Nanobody design against a Bifidobacterium DUF4160 protein

The binder covers a surface formed by the target's N-terminal loop and strand, together with a helical stretch near its C-terminus. The target is a DUF4160 domain-containing protein from Bifidobacterium, possibly a single domain of it, and the binder is a 119-residue nanobody. All structures and binding outcomes here come from calculation, and none is measured.

Target sequence: MPEIWFEDVAGYEFYVTSNDGGHGVHFHIKRNNSYRLARFVLTADGDVVVDSTTLDAKTTRKIQLYIRRNWNGFVQAWRSFFGNCHFDK

Starting nanobody: QVKLEESGGGLVQAGRSLRLSCAASEHLSSLRFMGWFRQAPGKERESVAVIRLKNGDTSYADSVKGRFTISRDNAKKTLYLQMNSLKPEDTAVYYCAAIRRGRFGFDSWGQGTQVTVSS

Modelled complex:
């Protein structure tokens, strides 16, 4: 499955797939060859929801806060990949 | 901040090859990711290929795997896209894009170069 890498934090990589277009703004986490370790959904009001995670609570929270702190940047990244965006939440 | 200029586009027959170049205004060490995107008339822009500059890891759209190769030359501050076995559906404006260190998402974009593949 094609992935678009664009950022990483603490050894975890943020990615989207070509099939993600048309869905609300969200990002997946991978590490090396381990995909779909977590999924984060951005909300229209500037927040971040943990949709799913296999990571421990501390790591999940660290990544969630990282996205929230950089919410505008992540939305602009999504737009750069797909040319549009909307929020499911 | 980073100026990106694409070149190498043109009209080409299906089955032939082109190489696109993207000259950056700064050394590539100031960038974390670079990539090629394309947009055909009436369609949304799509990712074609991305390279992580730290270690050279690459990712490709399924539609171009095995035909296109992304590469870079640090000394020339240049990103390349080698496009082999071109098909009419590869016709698009191709954009070079970059993510600078300390930034999220592709925030530096070239103006694009037209690739037209005739059958």
């Amino acid at each position: 499955m094609p992935e678009i890498w664009f950022e990483d934090v603490a050894g975890y990589e943020f990615y989207v797939t070509s099939n993600d277009g048309g869905h609300g703004v969200h990002f997946h986490i991978k590490r090396n060859n381990s995909y779909r370790l977590a999924r984060f959904v951005l909300t229209a009001d500037g927040d971040v929801v943990v949709d799913s995670t296999t990571l421990d609570a501390k790591t999940t929270r660290k990544i969630q806060l990282y996205i929230r702190r950089n919410w505008n940047g992540f939305v602009q990244a999504w737009r750069s990949f797909f040319g549009n965006c909307h929020f499911d939440k | 901040q980073v100026k990106l200029e694409e070149s190498g586009g043109g009209l080409v027959q299906a089955g032939r090859s082109l190489r696109l170049s993207c000259a950056a205004s700064e050394h590539l060490s100031s960038l974390r990711f670079m990539g090629w995107f394309r947009q055909a008339p009436g369609k949304e822009r799509e990712s074609v290929a991305v390279i992580r500059l730290k270690n050279g890891d690459t990712s490709y759209a399924d539609s171009v795997k095995g035909r296109f190769t992304i590469s870079r030359d640090n000394a020339k501050k240049t990103l390349y896209l080698q496009m082999n076995s071109l098909k009419p559906e590869d016709t698009a404006v191709y954009y070079c894009a970059a993510i600078r260190r300390g930034r999220f998402g592709f925030d530096s974009w070239g103006q694009g170069t037209q690739v037209t593949v005739s059958s």

Residues are numbered sequentially along each chain, without an antibody numbering scheme. Every change is made in the nanobody, on the incumbent, meaning the best design so far. The first incumbent is the starting sequence, which the calculation cannot place reliably on the target.

Design 1. With F104W in CDR3, the nanobody is predicted to bind better. It now has a defined position, with W104 resting against the target's strand residue F6 and helix residues N70, G73, F74 and Q76. The larger ring plausibly helps bridge strand and helix, where glycine leaves room for a close approach. This design becomes the incumbent.

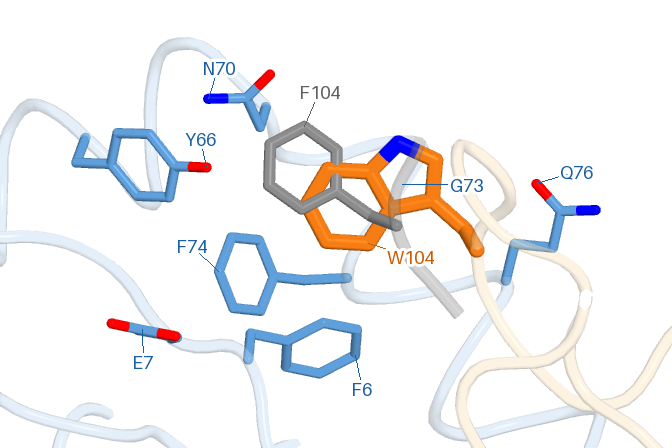
F104W beside target F6, N70, G73, F74 and Q76, with the old side chain in gray, the new one in orange and target residues in blue. The close-ups each come from a single predicted structure, whose polar contacts are dashed; the discussion ignores those that don't recur across predictions.

Design 2. R32F in CDR1 and F106Y in CDR3 are strongly disfavored by the calculation, and no reliable pose remains. In the incumbent, R32 only grazes target W5 and F6, while F106 lies against target I4 and F81 and hydrogen-bonds through its backbone to S80. A hydroxyl may suit that nonpolar patch poorly, but either change could be responsible. Both are dropped.

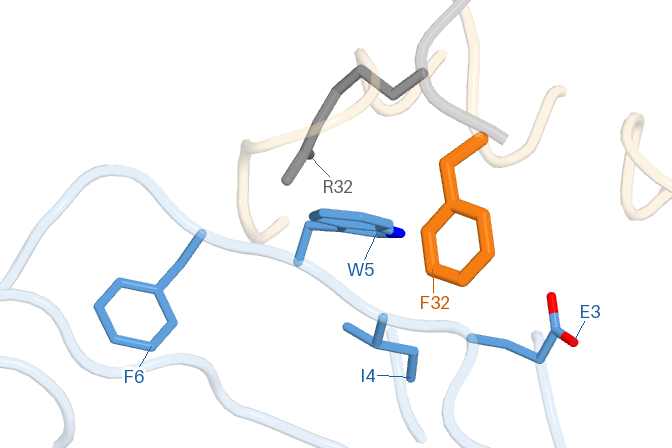
R32F with target E3, I4, W5 and F6.

Design 3. R32K alone leaves predicted binding about the same. The CDR1 lysine forms a salt bridge with target E7, where arginine only brushed W5 and F6. The charge pair brings no evident gain, perhaps because it competes with water, and the incumbent stays.

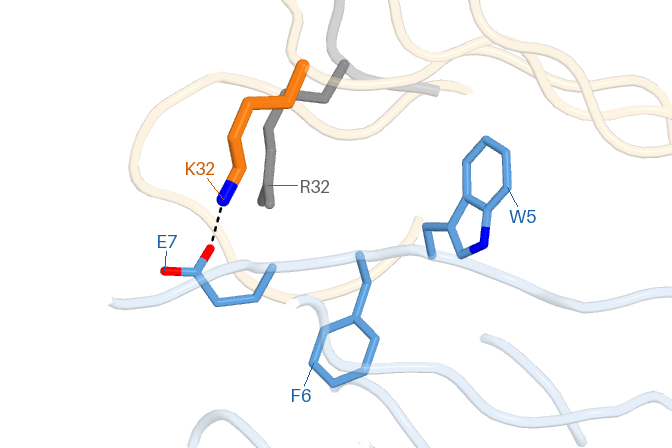
R32K with target W5, F6 and E7.

Design 4. R32K together with its CDR1 neighbor F33V has a large positive predicted effect. K32 pairs with target E7 and also hydrogen-bonds to the backbone of F6. V33 keeps the contact with target W5 but gives up the one F33 made with I4. Since R32K alone is neutral, the valine makes the difference in this setting, possibly by letting the loop settle closer to the strand. Both changes are carried forward.

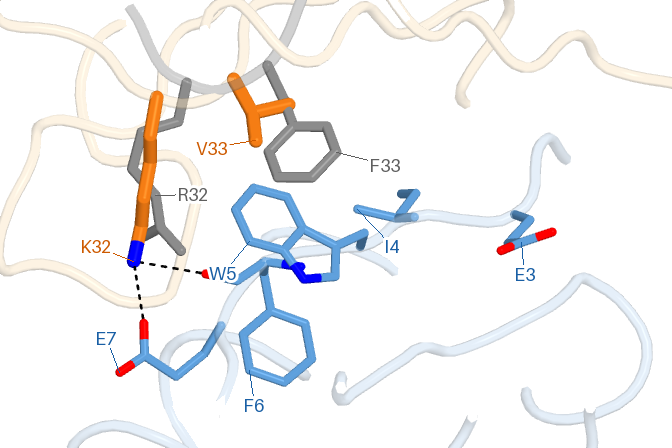
R32K and F33V along target residues E3 to E7.

Design 5. Combining R52F in CDR2 with R103D in CDR3 is predicted to bind far worse. R52 lies against target W5 and forms a salt bridge with E13, though it is also near the positive K30. Phenylalanine keeps only the W5 contact, and D103 loses the light touch of R103 on target F6. Replacing positive charges beside an acidic strand is a likely cost, although the changes are not separated. Neither is kept.

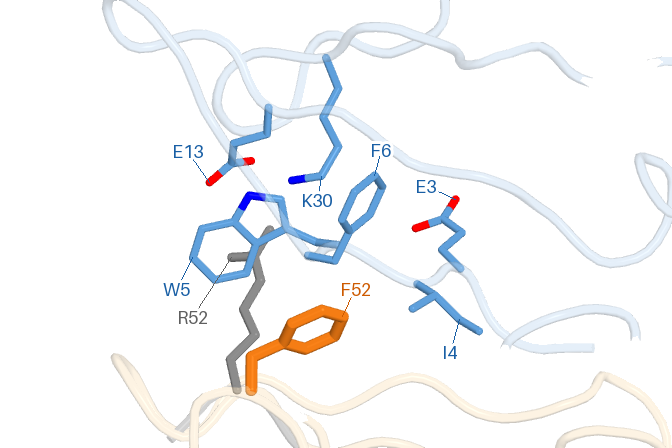
R52F with target W5, E13 and K30.

Design 6. S59E in CDR2 plus F106P in CDR3 is computed to be highly unfavorable, leaving the nanobody without a dependable placement. In the incumbent, S59 sits against target P2 and E3 and hydrogen-bonds to the E3 backbone, so glutamate would put like charges together. Proline removes the ring that meets target I4 and F81, and it constrains the loop. Either could explain the result, and the incumbent stands.

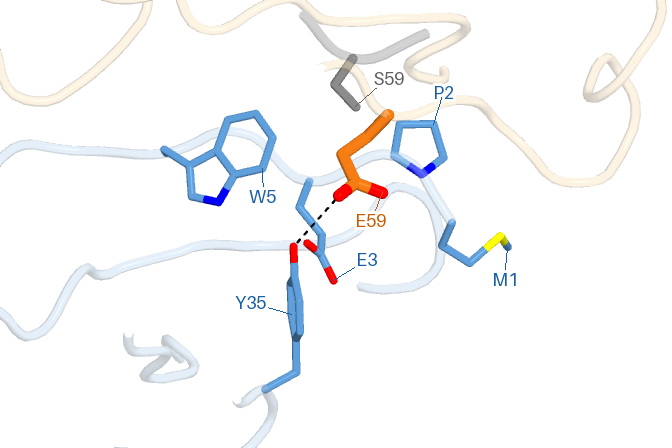
S59E with target M1, P2, E3 and W5.

Design 7. The calculation heavily disfavors V50A with S59E, both in CDR2. Alanine is too short to maintain the contacts of V50 with target P2 and I4. E59 touches target E3 and W5, but loses the backbone hydrogen bond and brings its negative charge close to that of E3. Lost packing and repulsion may both contribute, and the pair is discarded.

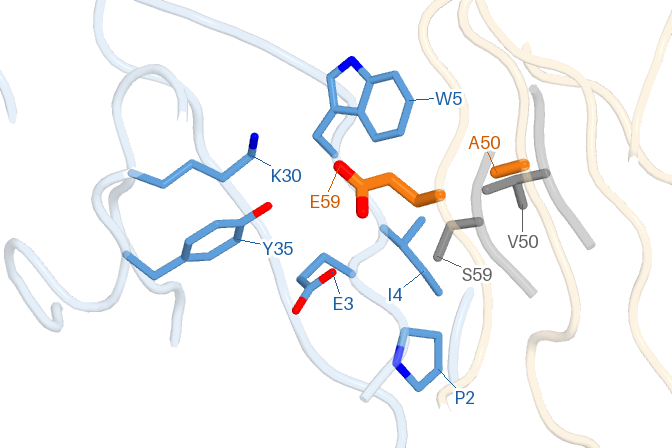
V50A and S59E with target P2, E3, I4 and W5.

Design 8. For D57T in CDR2 and G105N in CDR3, the predicted effect is positive. Position 57 has no lasting contact with the target before or after. G105 only skims target A77, S80 and F81, whereas N105 rests on Q76 and A77 of the helix. Elsewhere, binder R52 gains a salt bridge with target D8, and binder W104 a hydrogen bond to E7. Closer helix contact or the removal of a negative charge could each help, so neither change gets sole credit. Both enter the incumbent.

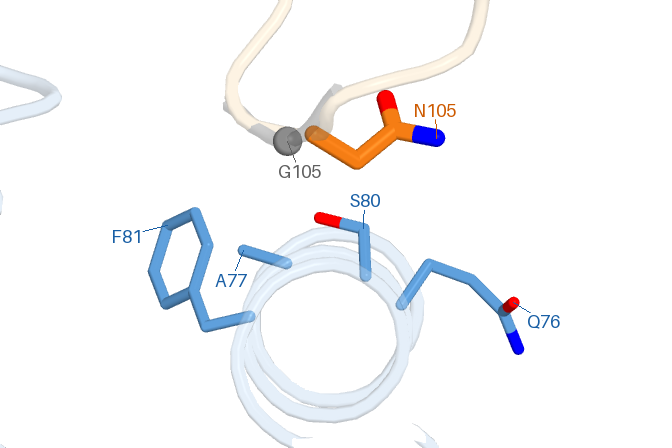
G105N with target Q76, A77, S80 and F81.

Design 9. W104V and N105I, side by side in CDR3, make predicted binding much worse, and the pose becomes uncertain. The incumbent's W104 spans target F6, E7, Y66, N70, G73 and F74, with N105 on Q76 and A77. Valine may be too short for that site, and adjacent residues that branch next to the backbone may distort the loop. The changes are not retained.

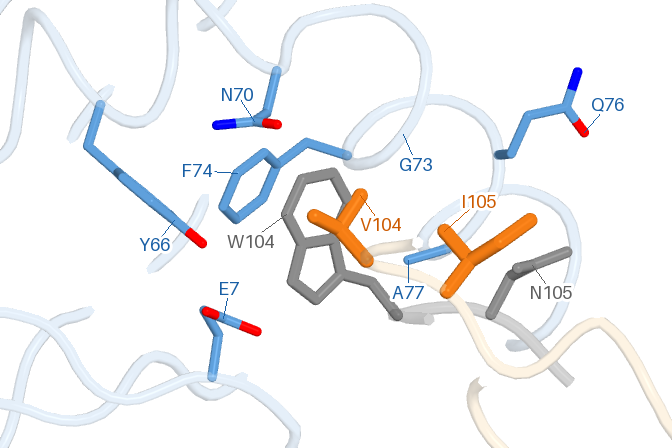
W104V and N105I with target E7, Y66, N70, G73, F74, Q76 and A77.

Design 10. W104L and N105S, at the same CDR3 positions, are favored by the calculation. L104 keeps the contacts with target F6, E7, G73 and F74, while losing Y66, N70 and the hydrogen bond to E7. S105 still meets target Q76 and A77. Compact side chains may fit more comfortably here, but the contacts alone do not explain the gain or assign it to one change. This is the new incumbent.

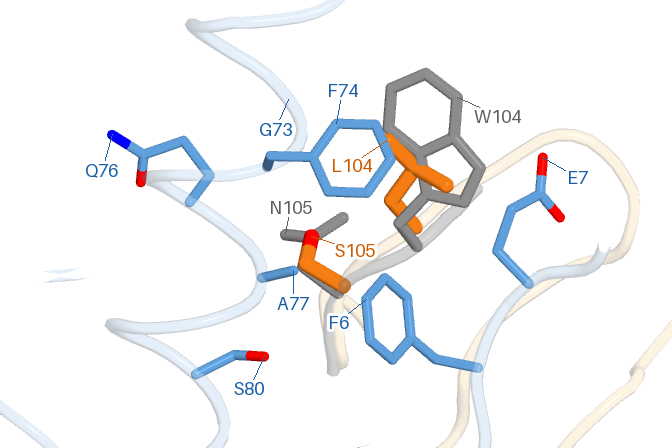
W104L and N105S with target F6, E7, G73, F74, Q76 and A77.

Design 11. S105T with F106Y in CDR3 has a strongly negative predicted effect, and no trustworthy pose is found. Threonine adds a methyl group where serine meets target Q76 and A77, and tyrosine adds a hydroxyl to the ring lying on I4 and F81. F106Y also appears in design 2, which casts suspicion on it without isolating it. The incumbent is unchanged.

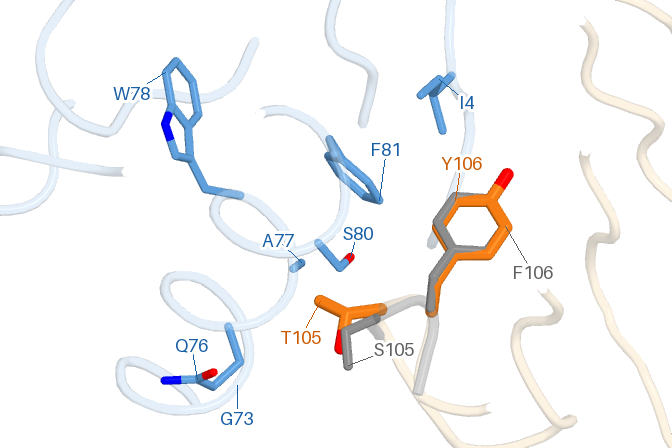
S105T and F106Y, laid onto the earlier design's pose, with target I4, Q76, A77, S80 and F81.

Design 12. A nanobody carrying S59N in CDR2 and L104N in CDR3 is predicted to bind much worse. It cannot be placed with confidence. Asparagine at 104 would put a polar amide where leucine meets target F6 and F74, and at 59 it might disturb the serine's fit against target P2 and E3. Both changes are set aside.

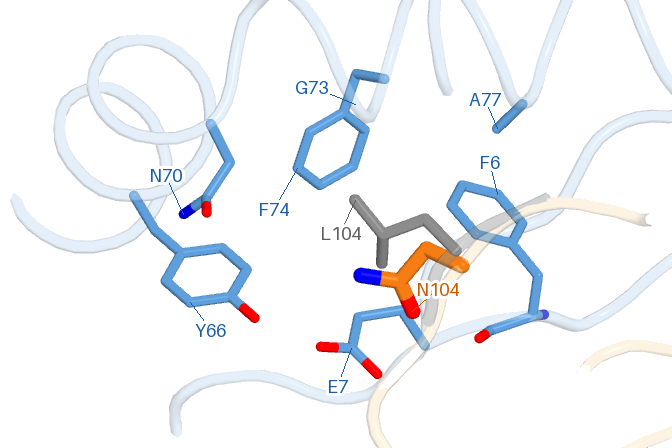
L104N, laid onto the earlier design's pose, with target F6, E7, G73 and F74.

Design 13. R52K in CDR2 and F106H in CDR3 are computed to be very unfavorable, with no settled pose. Lysine preserves the charge but lacks the flat guanidinium group of R52, which may suit target W5 and E13. Histidine offers target I4 and F81 a smaller, more polar ring. Their shares of the loss are unknown, and neither is carried forward.

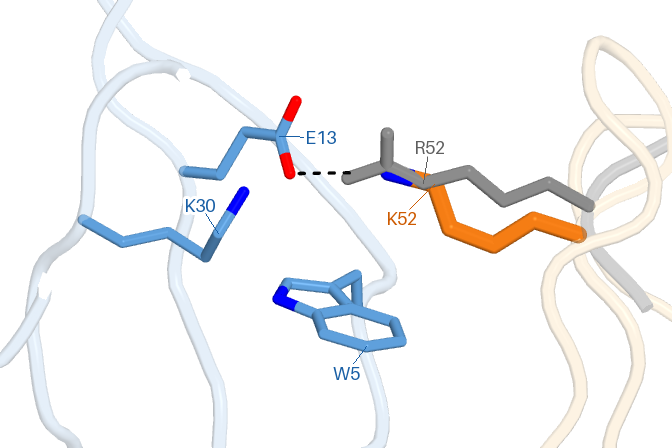
R52K with target W5, E13 and K30.

Design 14. K32R in CDR1 with R52D in CDR2 is disfavored by a wide margin, and the modelled placement is no longer reliable. The incumbent pairs K32 with target E7 and R52 with target E13, and both side chains lie on W5. Aspartate would turn the attraction to E13 into repulsion, a plausible cause, though K32R may contribute. The incumbent stays.

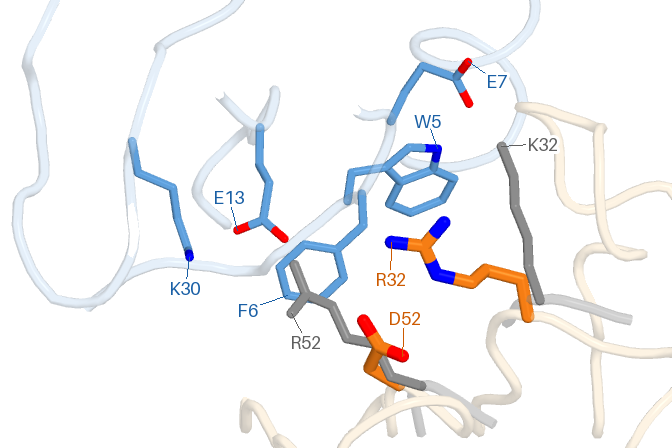
K32R and R52D with target W5, F6, E7, E13 and K30.

Design 15. L104H, a single change in CDR3, is predicted to bind far worse. Histidine still touches target F6 and E7, and adds a contact with N70 and a hydrogen bond to E7, but it leaves G73 and F74. Tryptophan makes an E7 hydrogen bond while covering those helix residues, which suggests that the nonpolar packing matters more than the bond. Leucine is kept.

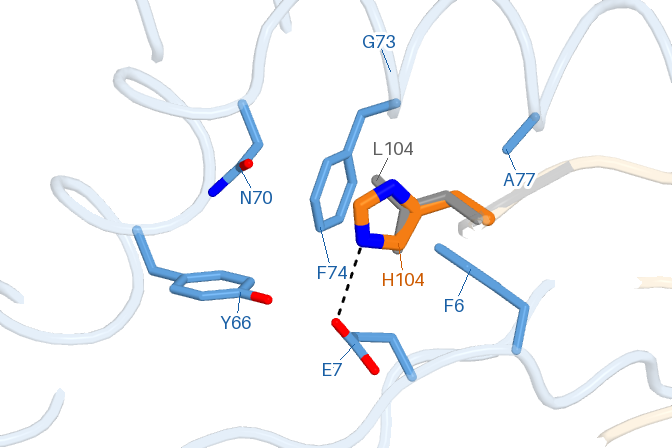
L104H with target F6, E7, N70, G73 and F74.

Design 16. The predicted effect of K32R alone, in CDR1, is negative. Arginine keeps the salt bridge with target E7 and the hydrogen bond to the F6 backbone, but loses the lysine's contact with W5. The two residues are about equal in design 3, so the preference for lysine seems to depend on the later changes, perhaps the neighboring V33. K32 stays.

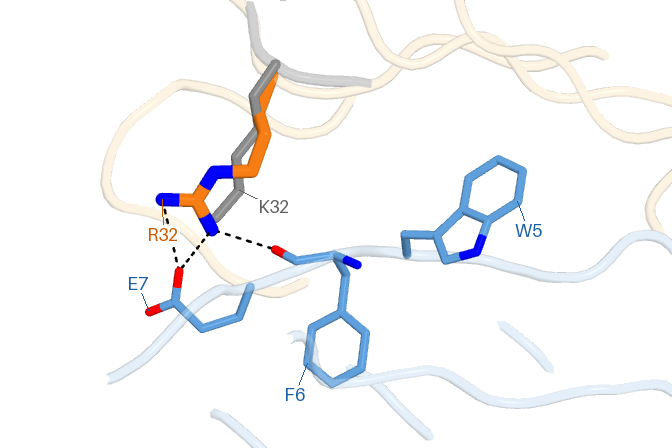
K32R with target W5, F6 and E7.

Design 17. S59A in CDR2 and L104Q in CDR3 are strongly disfavored by the calculation, which finds no convincing pose. Alanine removes the serine hydroxyl next to target P2 and E3, and glutamine brings a polar group to the site formed by F6, G73 and F74. The result agrees with the other polar replacements of L104, although S59A may share the cost. Neither is adopted.

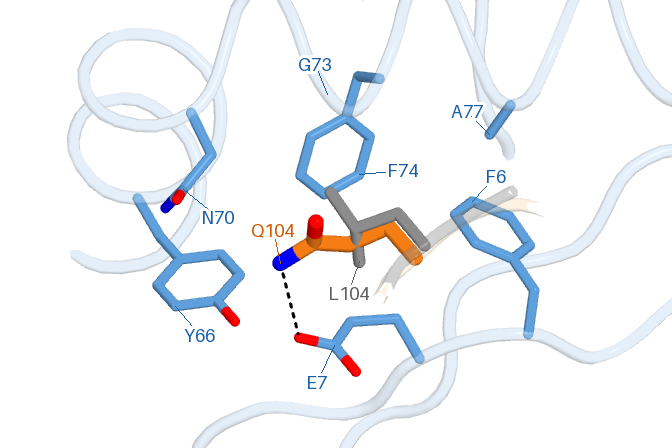
L104Q with target F6, E7, G73 and F74.

The best design overall is design 10, which differs from the start by R32K, F33V, D57T, F104L and G105S. It has a confidently modelled interface and is predicted to bind far better than the starting nanobody.

Final nanobody: QVKLEESGGGLVQAGRSLRLSCAASEHLSSLKVMGWFRQAPGKERESVAVIRLKNGTTSYADSVKGRFTISRDNAKKTLYLQMNSLKPEDTAVYYCAAIRRGRLSFDSWGQGTQVTVSS

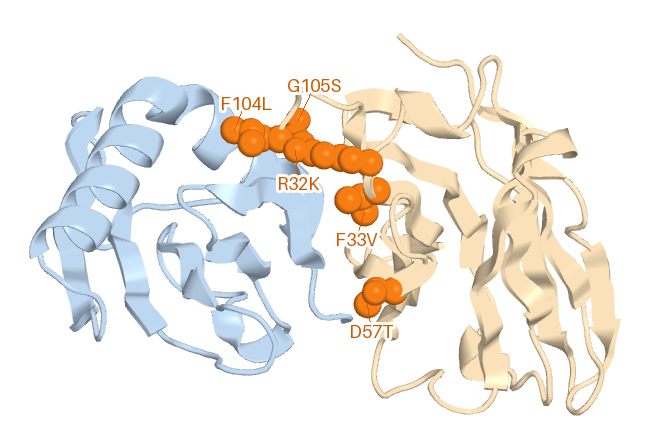
The final complex, with the target in pale blue, the binder in pale orange and the side chains that differ from the start as orange spheres.

Along the target's strand, the predictions favor positive side chains that also pack on W5: binder K32 paired with target E7, and binder R52 with target E13. A compact valine at 33 is preferred to phenylalanine beside K32. At the target's N-terminus, binder V50 covers P2 and I4, and the small, polar S59 hydrogen-bonds to the E3 backbone. The framework adds contacts that no design varies, with S47 on target P2, A61 on M1, and E44 hydrogen-bonded to N84.

Against the helix, the predictions favor a hydrophobic residue at binder position 104 that reaches target F6, G73 and F74, with leucine in the best design. They also favor a small polar residue at 105 on Q76 and A77, and phenylalanine at 106 on I4 and F81. The clearest things to avoid are histidine at 104 and, in the final setting, arginine at 32. Amides at 104, acidic residues at 52 or 59, a shorter side chain at 50 and replacements of F106 also look unfavorable in the calculation, though that evidence comes only from paired changes.